# Redesigning a nanobody against a MaoC-like acyl dehydratase

The target is a bacterial acyl dehydratase, a MaoC-like protein.

Target sequence: MEIGEVLPEFTCPPVTRTQLALFAGASGDHNPIHVDEDAAKASGLPGAIIHGMLSMAVLGQLVTGWVPQKNLRSFATRFAAMNYPGDAIICRGKVVGKCQEGGENLVDLELEAWNSRGEKTLAGSARVMLS

The starting binder is this nanobody: QVQLQESGGGLVQPGGSLRLSCAASGSLSDPDLNGWYRQPPGKQREWVATILSNGRTYYADSVKGRFAISRDNAKNTVYLQMNDLKPEDTAVYYCNANDMSYNSWGQGTQVTVSS

Co-folded model of the target and the binder:
Amino acid sequence: MEIGEVLPEFTCPPVTRTQLALFAGASGDHNPIHVDEDAAKASGLPGAIIHGMLSMAVLGQLVTGWVPQKNLRSFATRFAAMNYPGDAIICRGKVVGKCQEGGENLVDLELEAWNSRGEKTLAGSARVMLS
Amino acid sequence: QVQLQESGGGLVQPGGSLRLSCAASGSLSDPDLNGWYRQPPGKQREWVATILSNGRTYYADSVKGRFAISRDNAKNTVYLQMNDLKPEDTAVYYCNANDMSYNSWGQGTQVTVSS
Repeated sequence: MEIGEVLPEFTCPPVTRTQLALFAGASGDHNPIHVDEDAAKASGLPGAIIHGMLSMAVLGQLVTGWVPQKNLRSFATRFAAMNYPGDAIICRGKVVGKCQEGGENLVDLELEAWNSRGEKTLAGSARVMLS
Repeated sequence: QVQLQESGGGLVQPGGSLRLSCAASGSLSDPDLNGWYRQPPGKQREWVATILSNGRTYYADSVKGRFAISRDNAKNTVYLQMNDLKPEDTAVYYCNANDMSYNSWGQGTQVTVSS
């Protein structure tokens, strides 16, 4: 892997309201801004929004689809904009650093998620071991 | 560096059609996203349509069924076919191409739907 080399892209199809309801149940995050349009609008949002944790999990699949999960040494994200039901999520990654520690070859990644409306929704970083 | 040039705008009567083109030049790989946006008079720019590198397309509700985005990779050109145009479609239309390496915008082309 060369610095500047991009990972294969990963695209998650649009998240449905049914998927949000299921995620709310499974995650325990029942905040009504994720499932109730009127509650989201009352909170000053244009409508219901996708859980931040679900968006993070989608971006993580870019990395775990590229390397085994056991090779993922760190993964962090910062939220930049919201995703709404009906948005597709496009995940991207680029090699920004390389190092060697304890005989392991480590690669540092810059990660991004964008929605199908052309907004960057997550900025992230990861460190992975390659062999 | 990627440069984008829109063309195909103009004046059209309600119910008419236009086809916008967005030609890309410079060194590029296929972008992850190609999009069309528009800025109506006195309003903020709004998203219209997106085509992904895998060919999937997405549309704003206001244009679904009337507009179609497509891409010709051999010509490095993205199109927006606009049918059944309405006065509220009047705007400057901008194209965008972006991936991990760049985020480029065109200069815009005026579409006016009147009379």

The site spans target strands carrying I90, R92 and W114, together with loops carrying E9, P14, S116 and R117. Numbering runs sequentially along each chain, with no antibody scheme. All structures and outcomes here are computed, and none is measured. Every substitution is in the nanobody, and each design is compared with the parent sequence, the best one so far.

1. Does S53→Y/M100→L strengthen or weaken the predicted complex? S53, in CDR2, hydrogen-bonds to target E9, while M100, in CDR3, lies against target V6, R92, G93, K94, E110 and E112. The pair weakens it greatly, leaving no reliable pose. Tyrosine may be too bulky, or branched leucine may fit less well than flexible methionine.

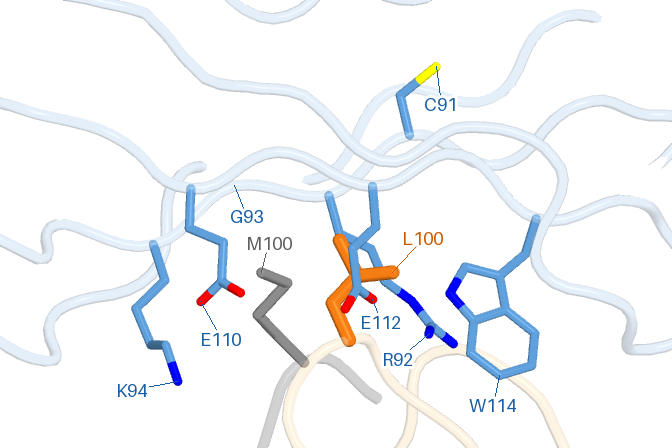
M100→L on the parent's pose near target R92, K94 and E112, with old side chains gray, new ones orange and target residues blue. Dashes in these pictures mark polar contacts in a single prediction; the text counts only contacts that most of the models share.

2. Is L33→D/T50→H/S53→Y a better, worse or equivalent binder? L33, in CDR1, rests on target I90 and W114. In CDR2, T50 hydrogen-bonds to the target's S116 backbone and S53 to its E9. The prediction is much worse, with no dependable placement. Burying aspartate against hydrophobic residues is one plausible cost.

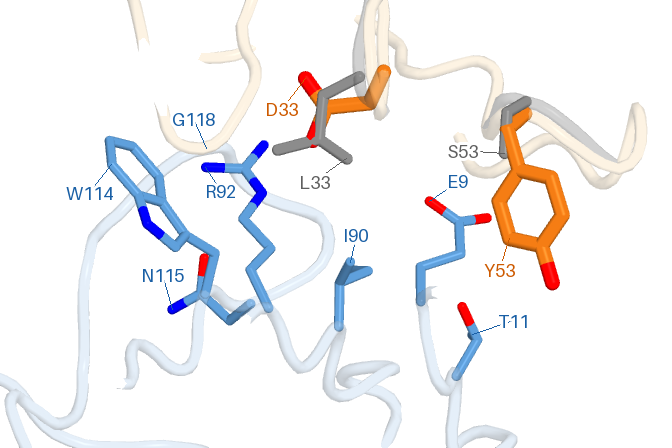
L33→D/S53→Y on the parent's pose near target E9, I90 and W114.

3. Does S53→G/Y58→F gain or lose affinity? S53 bonds to target E9, and Y58, in CDR2, covers target P14, A88 and S116. It gains predicted affinity and becomes the parent sequence. F58 keeps the same neighbors, while G53 makes no lasting contact. A ring without a hydroxyl may suit this largely nonpolar patch, though the contacts alone don't explain the gain.

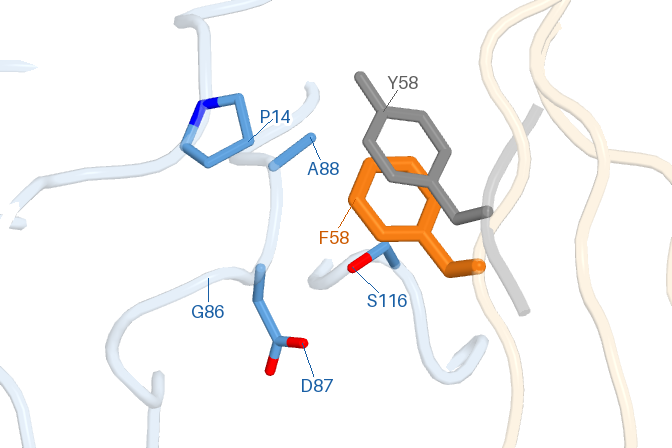
Y58→F beside target P14, A88 and S116.

4. Does D32→K/R56→V/F58→S strengthen or weaken the complex? D32, in CDR1, forms a salt bridge with target R92 but sits near the like-charged target E9. R56, in CDR2, leans on target P14, part of the patch under F58. The modelled complex weakens sharply and has no convincing pose. Serine gives up the ring's packing, and lysine may repel R92.

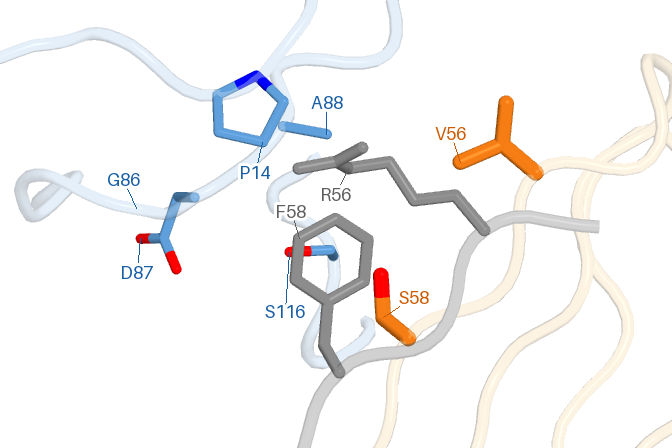
F58→S/R56→V near target P14 and A88.

5. How does F58→L/S101→T compare as a binder? F58 covers target P14, A88 and S116, while S101, in CDR3, only grazes target V6. It is predicted to be far worse, with no trustworthy pose. Position 58 may need a flat ring beyond mere hydrophobicity, although the threonine could also contribute.

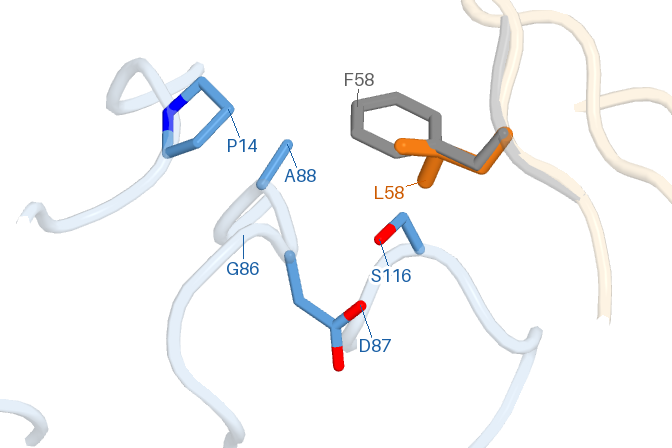
F58→L on the parent's pose near target P14, A88 and S116.

6. Is affinity gained or lost with D32→S/D99→E? D32 lies between the target's attractive R92 and repulsive E9, and D99, in CDR3, brushes R92. Predicted affinity rises, and both substitutions carry forward. S32 hydrogen-bonds to both target residues, while E99 stays marginal. Relieving repulsion with a neutral hydroxyl may be worth more than the lost salt bridge.

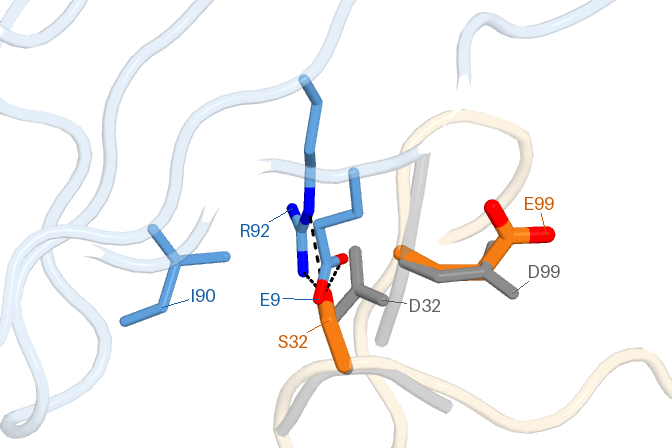
D32→S/D99→E beside target E9 and R92.

7. Will G53→R/R56→E/E99→N strengthen the complex or weaken it? G53 has no stable partner, R56 touches target P14, and E99 skims target R92. The trio strengthens the predicted complex, making this the parent sequence. R53 forms a salt bridge with target E9, N99 makes a backbone hydrogen bond with R92, and E56 has no persistent contact. S32 now also leans on R92, while L33 leaves target W114 and N98 loses its backbone bond with R92. The new charge pair is a plausible reason, but it isn't isolated.

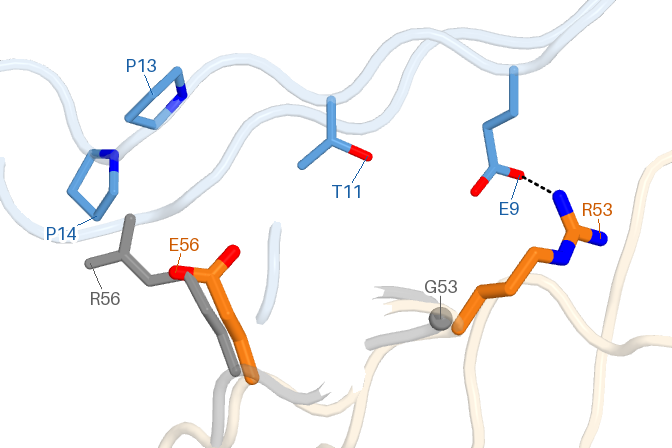
R56→E/G53→R near target E9 and P14.

8. Better, worse or equivalent: what of L33→D/L52→Q? L33 and CDR2's L52 both press against target I90. The computed binder is much worse and lacks a reliable pose. Polar side chains probably cannot replace the hydrophobic cover that the leucines give I90.

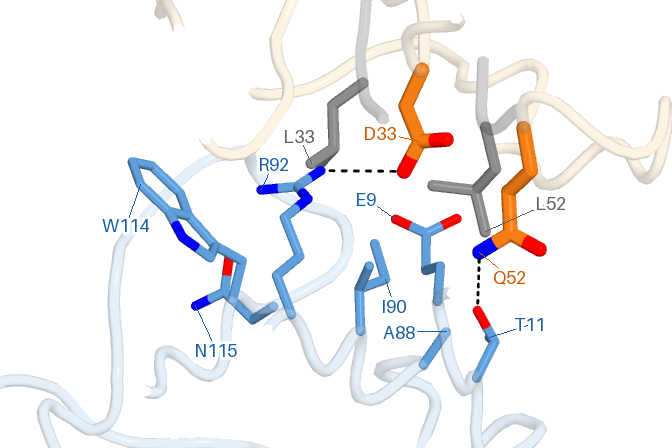
L33→D/L52→Q around target I90.

9. Does S32→Y/N99→Y lose or gain affinity? S32 hydrogen-bonds to target E9 and R92, and N99 has a backbone bond with R92. It loses a great deal of predicted affinity. Y99 keeps the backbone bond, but Y32 lies against E9 and R92 without hydrogen-bonding, and M100 loses target V6. A large ring seems poorly suited to bridging these two charges.

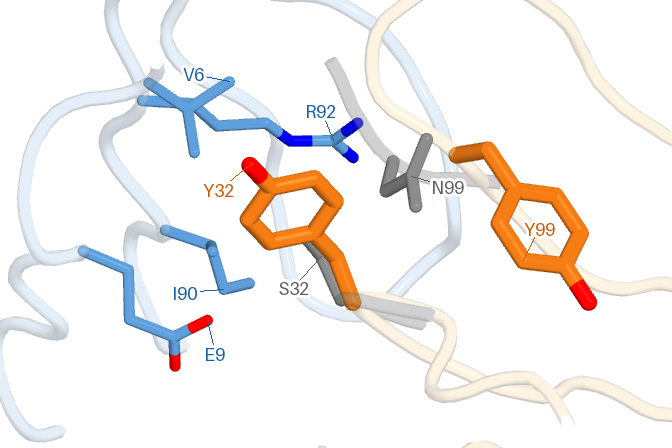
S32→Y/N99→Y near target V6, E9 and R92.

10. Is the complex stronger or weaker with N98→M/N103→I? In CDR3, N98 hydrogen-bonds to target R92 and rests on target W114, which N103 only brushes. It is predicted to be far weaker, with no settled pose. Methionine is a poor hydrogen-bond partner and probably cannot stand in for the amide.

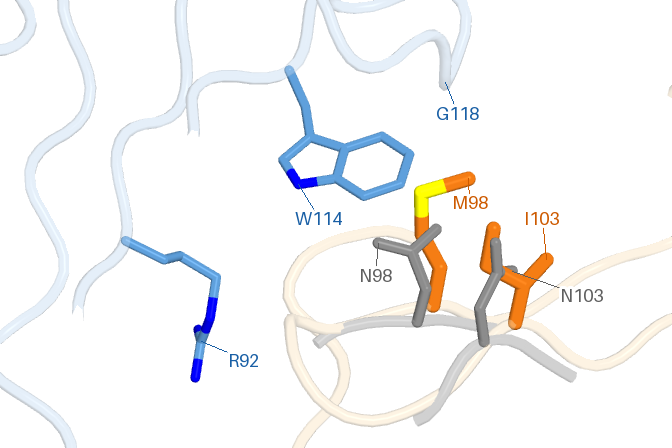
N98→M/N103→I near target R92 and W114.

11. Does L33→V/T50→E/N98→S make a better, worse or equivalent binder? L33 contacts target I90, T50 bonds to and nestles against target S116, and N98 meets target R92 and W114. The predicted binder is much worse, and its placement is uncertain. Valine and serine may fall short of their partners, while glutamate may crowd the S116 loop.

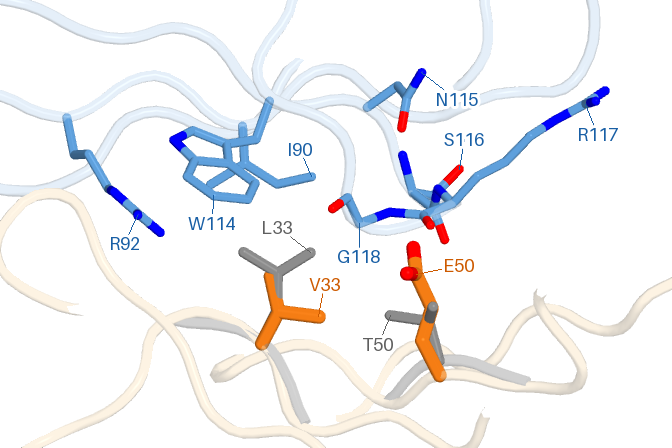
T50→E/L33→V on the parent's pose near target I90 and S116.

12. Do we gain or lose affinity with S32→D/R53→G? S32 bridges target E9 and R92, and R53 pairs with E9. Predicted affinity falls. D32 restores the salt bridge with R92 and L33 regains target W114, but E9 now has a like charge nearby and no arginine partner. That suggests satisfying E9 matters more than these recovered contacts.

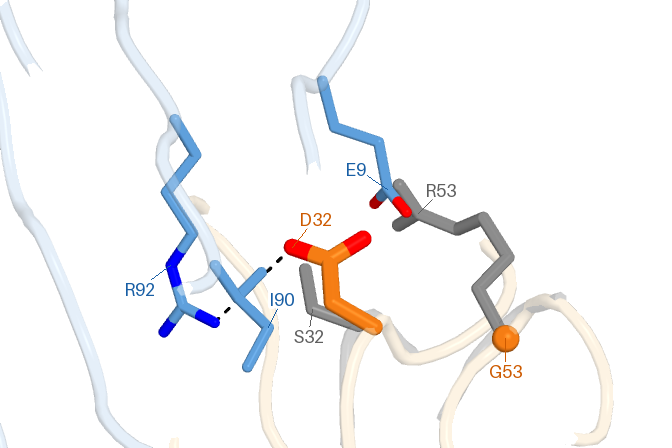
S32→D/R53→G beside target E9 and R92.

13. Does T50→A/R53→E strengthen or weaken binding? T50 bonds to the target's S116 backbone, and R53 forms its salt bridge with target E9. Modelled binding weakens. A50 hardly reaches S116, and E53 puts a negative charge near E9. The backbone bond with target R92 shifts from N99 to N98, and S32 stops leaning on R92. Either the missing hydroxyl or the repulsion could explain the drop.

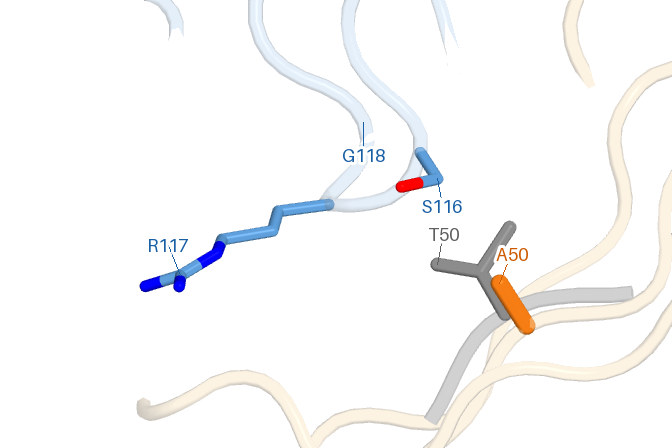
T50→A beside target S116 and R117.

14. Is S32→N/N98→A better, worse or equivalent? Both original residues hydrogen-bond to target R92, with S32 also reaching target E9 and N98 touching target W114. It is predicted to bind far worse, with no credible pose. Alanine removes a hydrogen-bonding group, and asparagine may not reproduce serine's compact bridge.

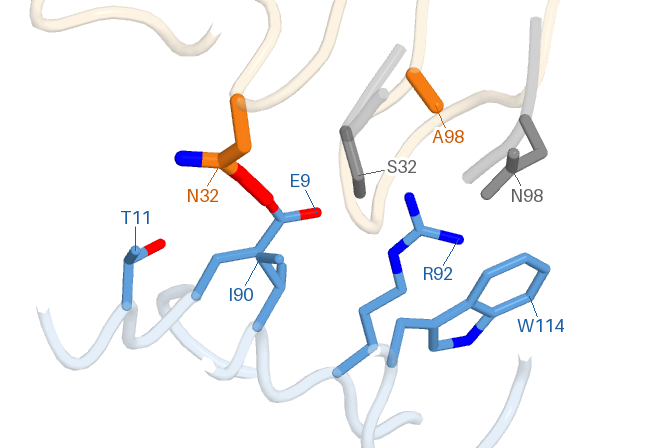
S32→N/N98→A near target E9, R92 and W114.

15. Does affinity rise or fall with T50→D/N103→D? T50 bonds to the target's S116 backbone, while N103 lightly touches target W114. Predicted affinity falls steeply, and no reliable pose emerges. Aspartate cannot donate a hydrogen bond as threonine can, and its charge may be costly to bury.

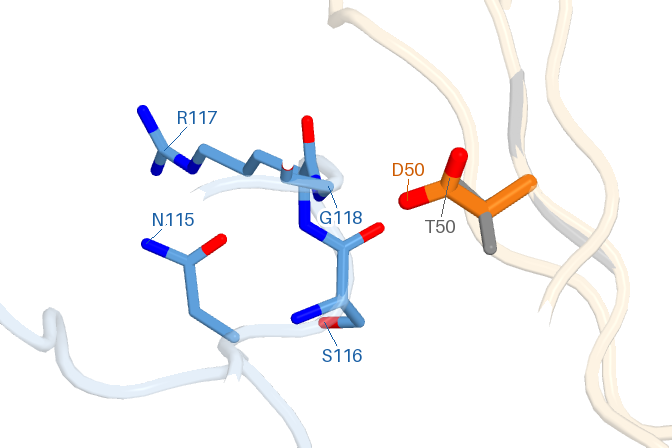
T50→D on the parent's pose near target S116 and R117.

16. Does L52→I/N98→Y strengthen or weaken the complex? L52 sits on target I90, and N98 contacts target R92 and W114. The computed complex is far weaker, without a dependable pose. Tyrosine may be too large for the space, though isoleucine's different branching could also disturb the fit.

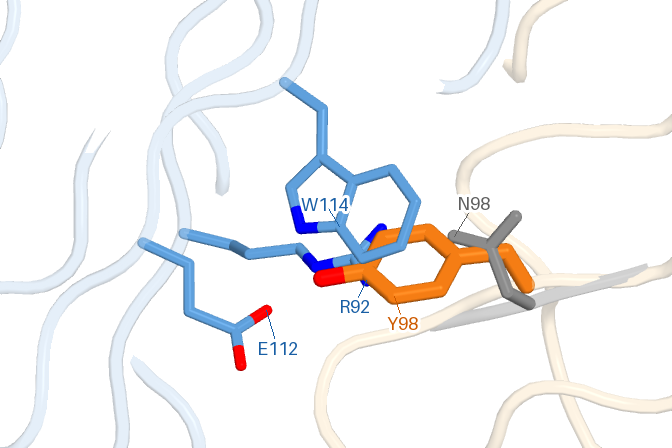
N98→Y on the parent's pose near target R92 and W114.

17. Is S32→D/N98→H a better, worse or equivalent binder? S32 bonds to target E9 and R92, while N98 bonds to R92 and rests on target W114. The prediction is worse. H98 keeps both contacts, and D32 forms a salt bridge with R92 but again sits near E9. Framework residue Y37 also loses its bond to the target's R117 backbone. Repulsion from E9 may contribute, and histidine's own effect is unresolved.

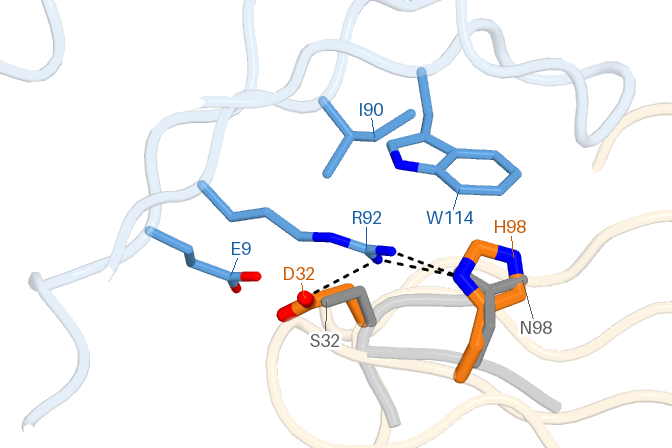
S32→D/N98→H near target E9, R92 and W114.

The best overall is design 7, which differs from the start by D32→S/S53→R/R56→E/Y58→F/D99→N. It is predicted to bind far better than the starting nanobody, with a confidently modelled interface.

Final sequence: QVQLQESGGGLVQPGGSLRLSCAASGSLSDPSLNGWYRQPPGKQREWVATILRNGETFYADSVKGRFAISRDNAKNTVYLQMNDLKPEDTAVYYCNANNMSYNSWGQGTQVTVSS

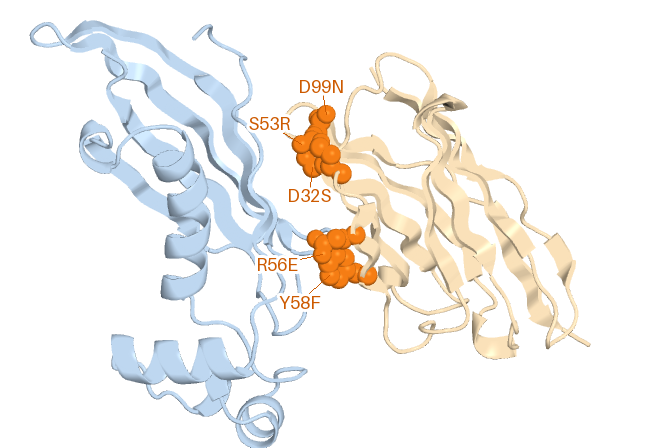
The final complex, with the target pale blue, the binder pale orange and side chains that differ from the start as orange spheres.

What does this target want? Because the substitutions come in groups, each preference is an inference. Around target E9 and R92, the predictions favor a small neutral hydroxyl at binder position 32, a positive side chain at 53, and a compact hydrogen-bonding residue such as asparagine at 98. They favor leucines at 33 and 52 over target I90, an aromatic ring at 58 over target P14 and A88, and threonine at 50 against the target's S116 backbone. The best model also keeps M100 lying across target R92 through K94, with framework Y37 and W47 against target R117.

The predictions argue against negative charge near target E9, polar replacements over target I90, bulky or acidic residues at binder position 50, tyrosine at 32, 53 or 98, and giving up the ring at 58.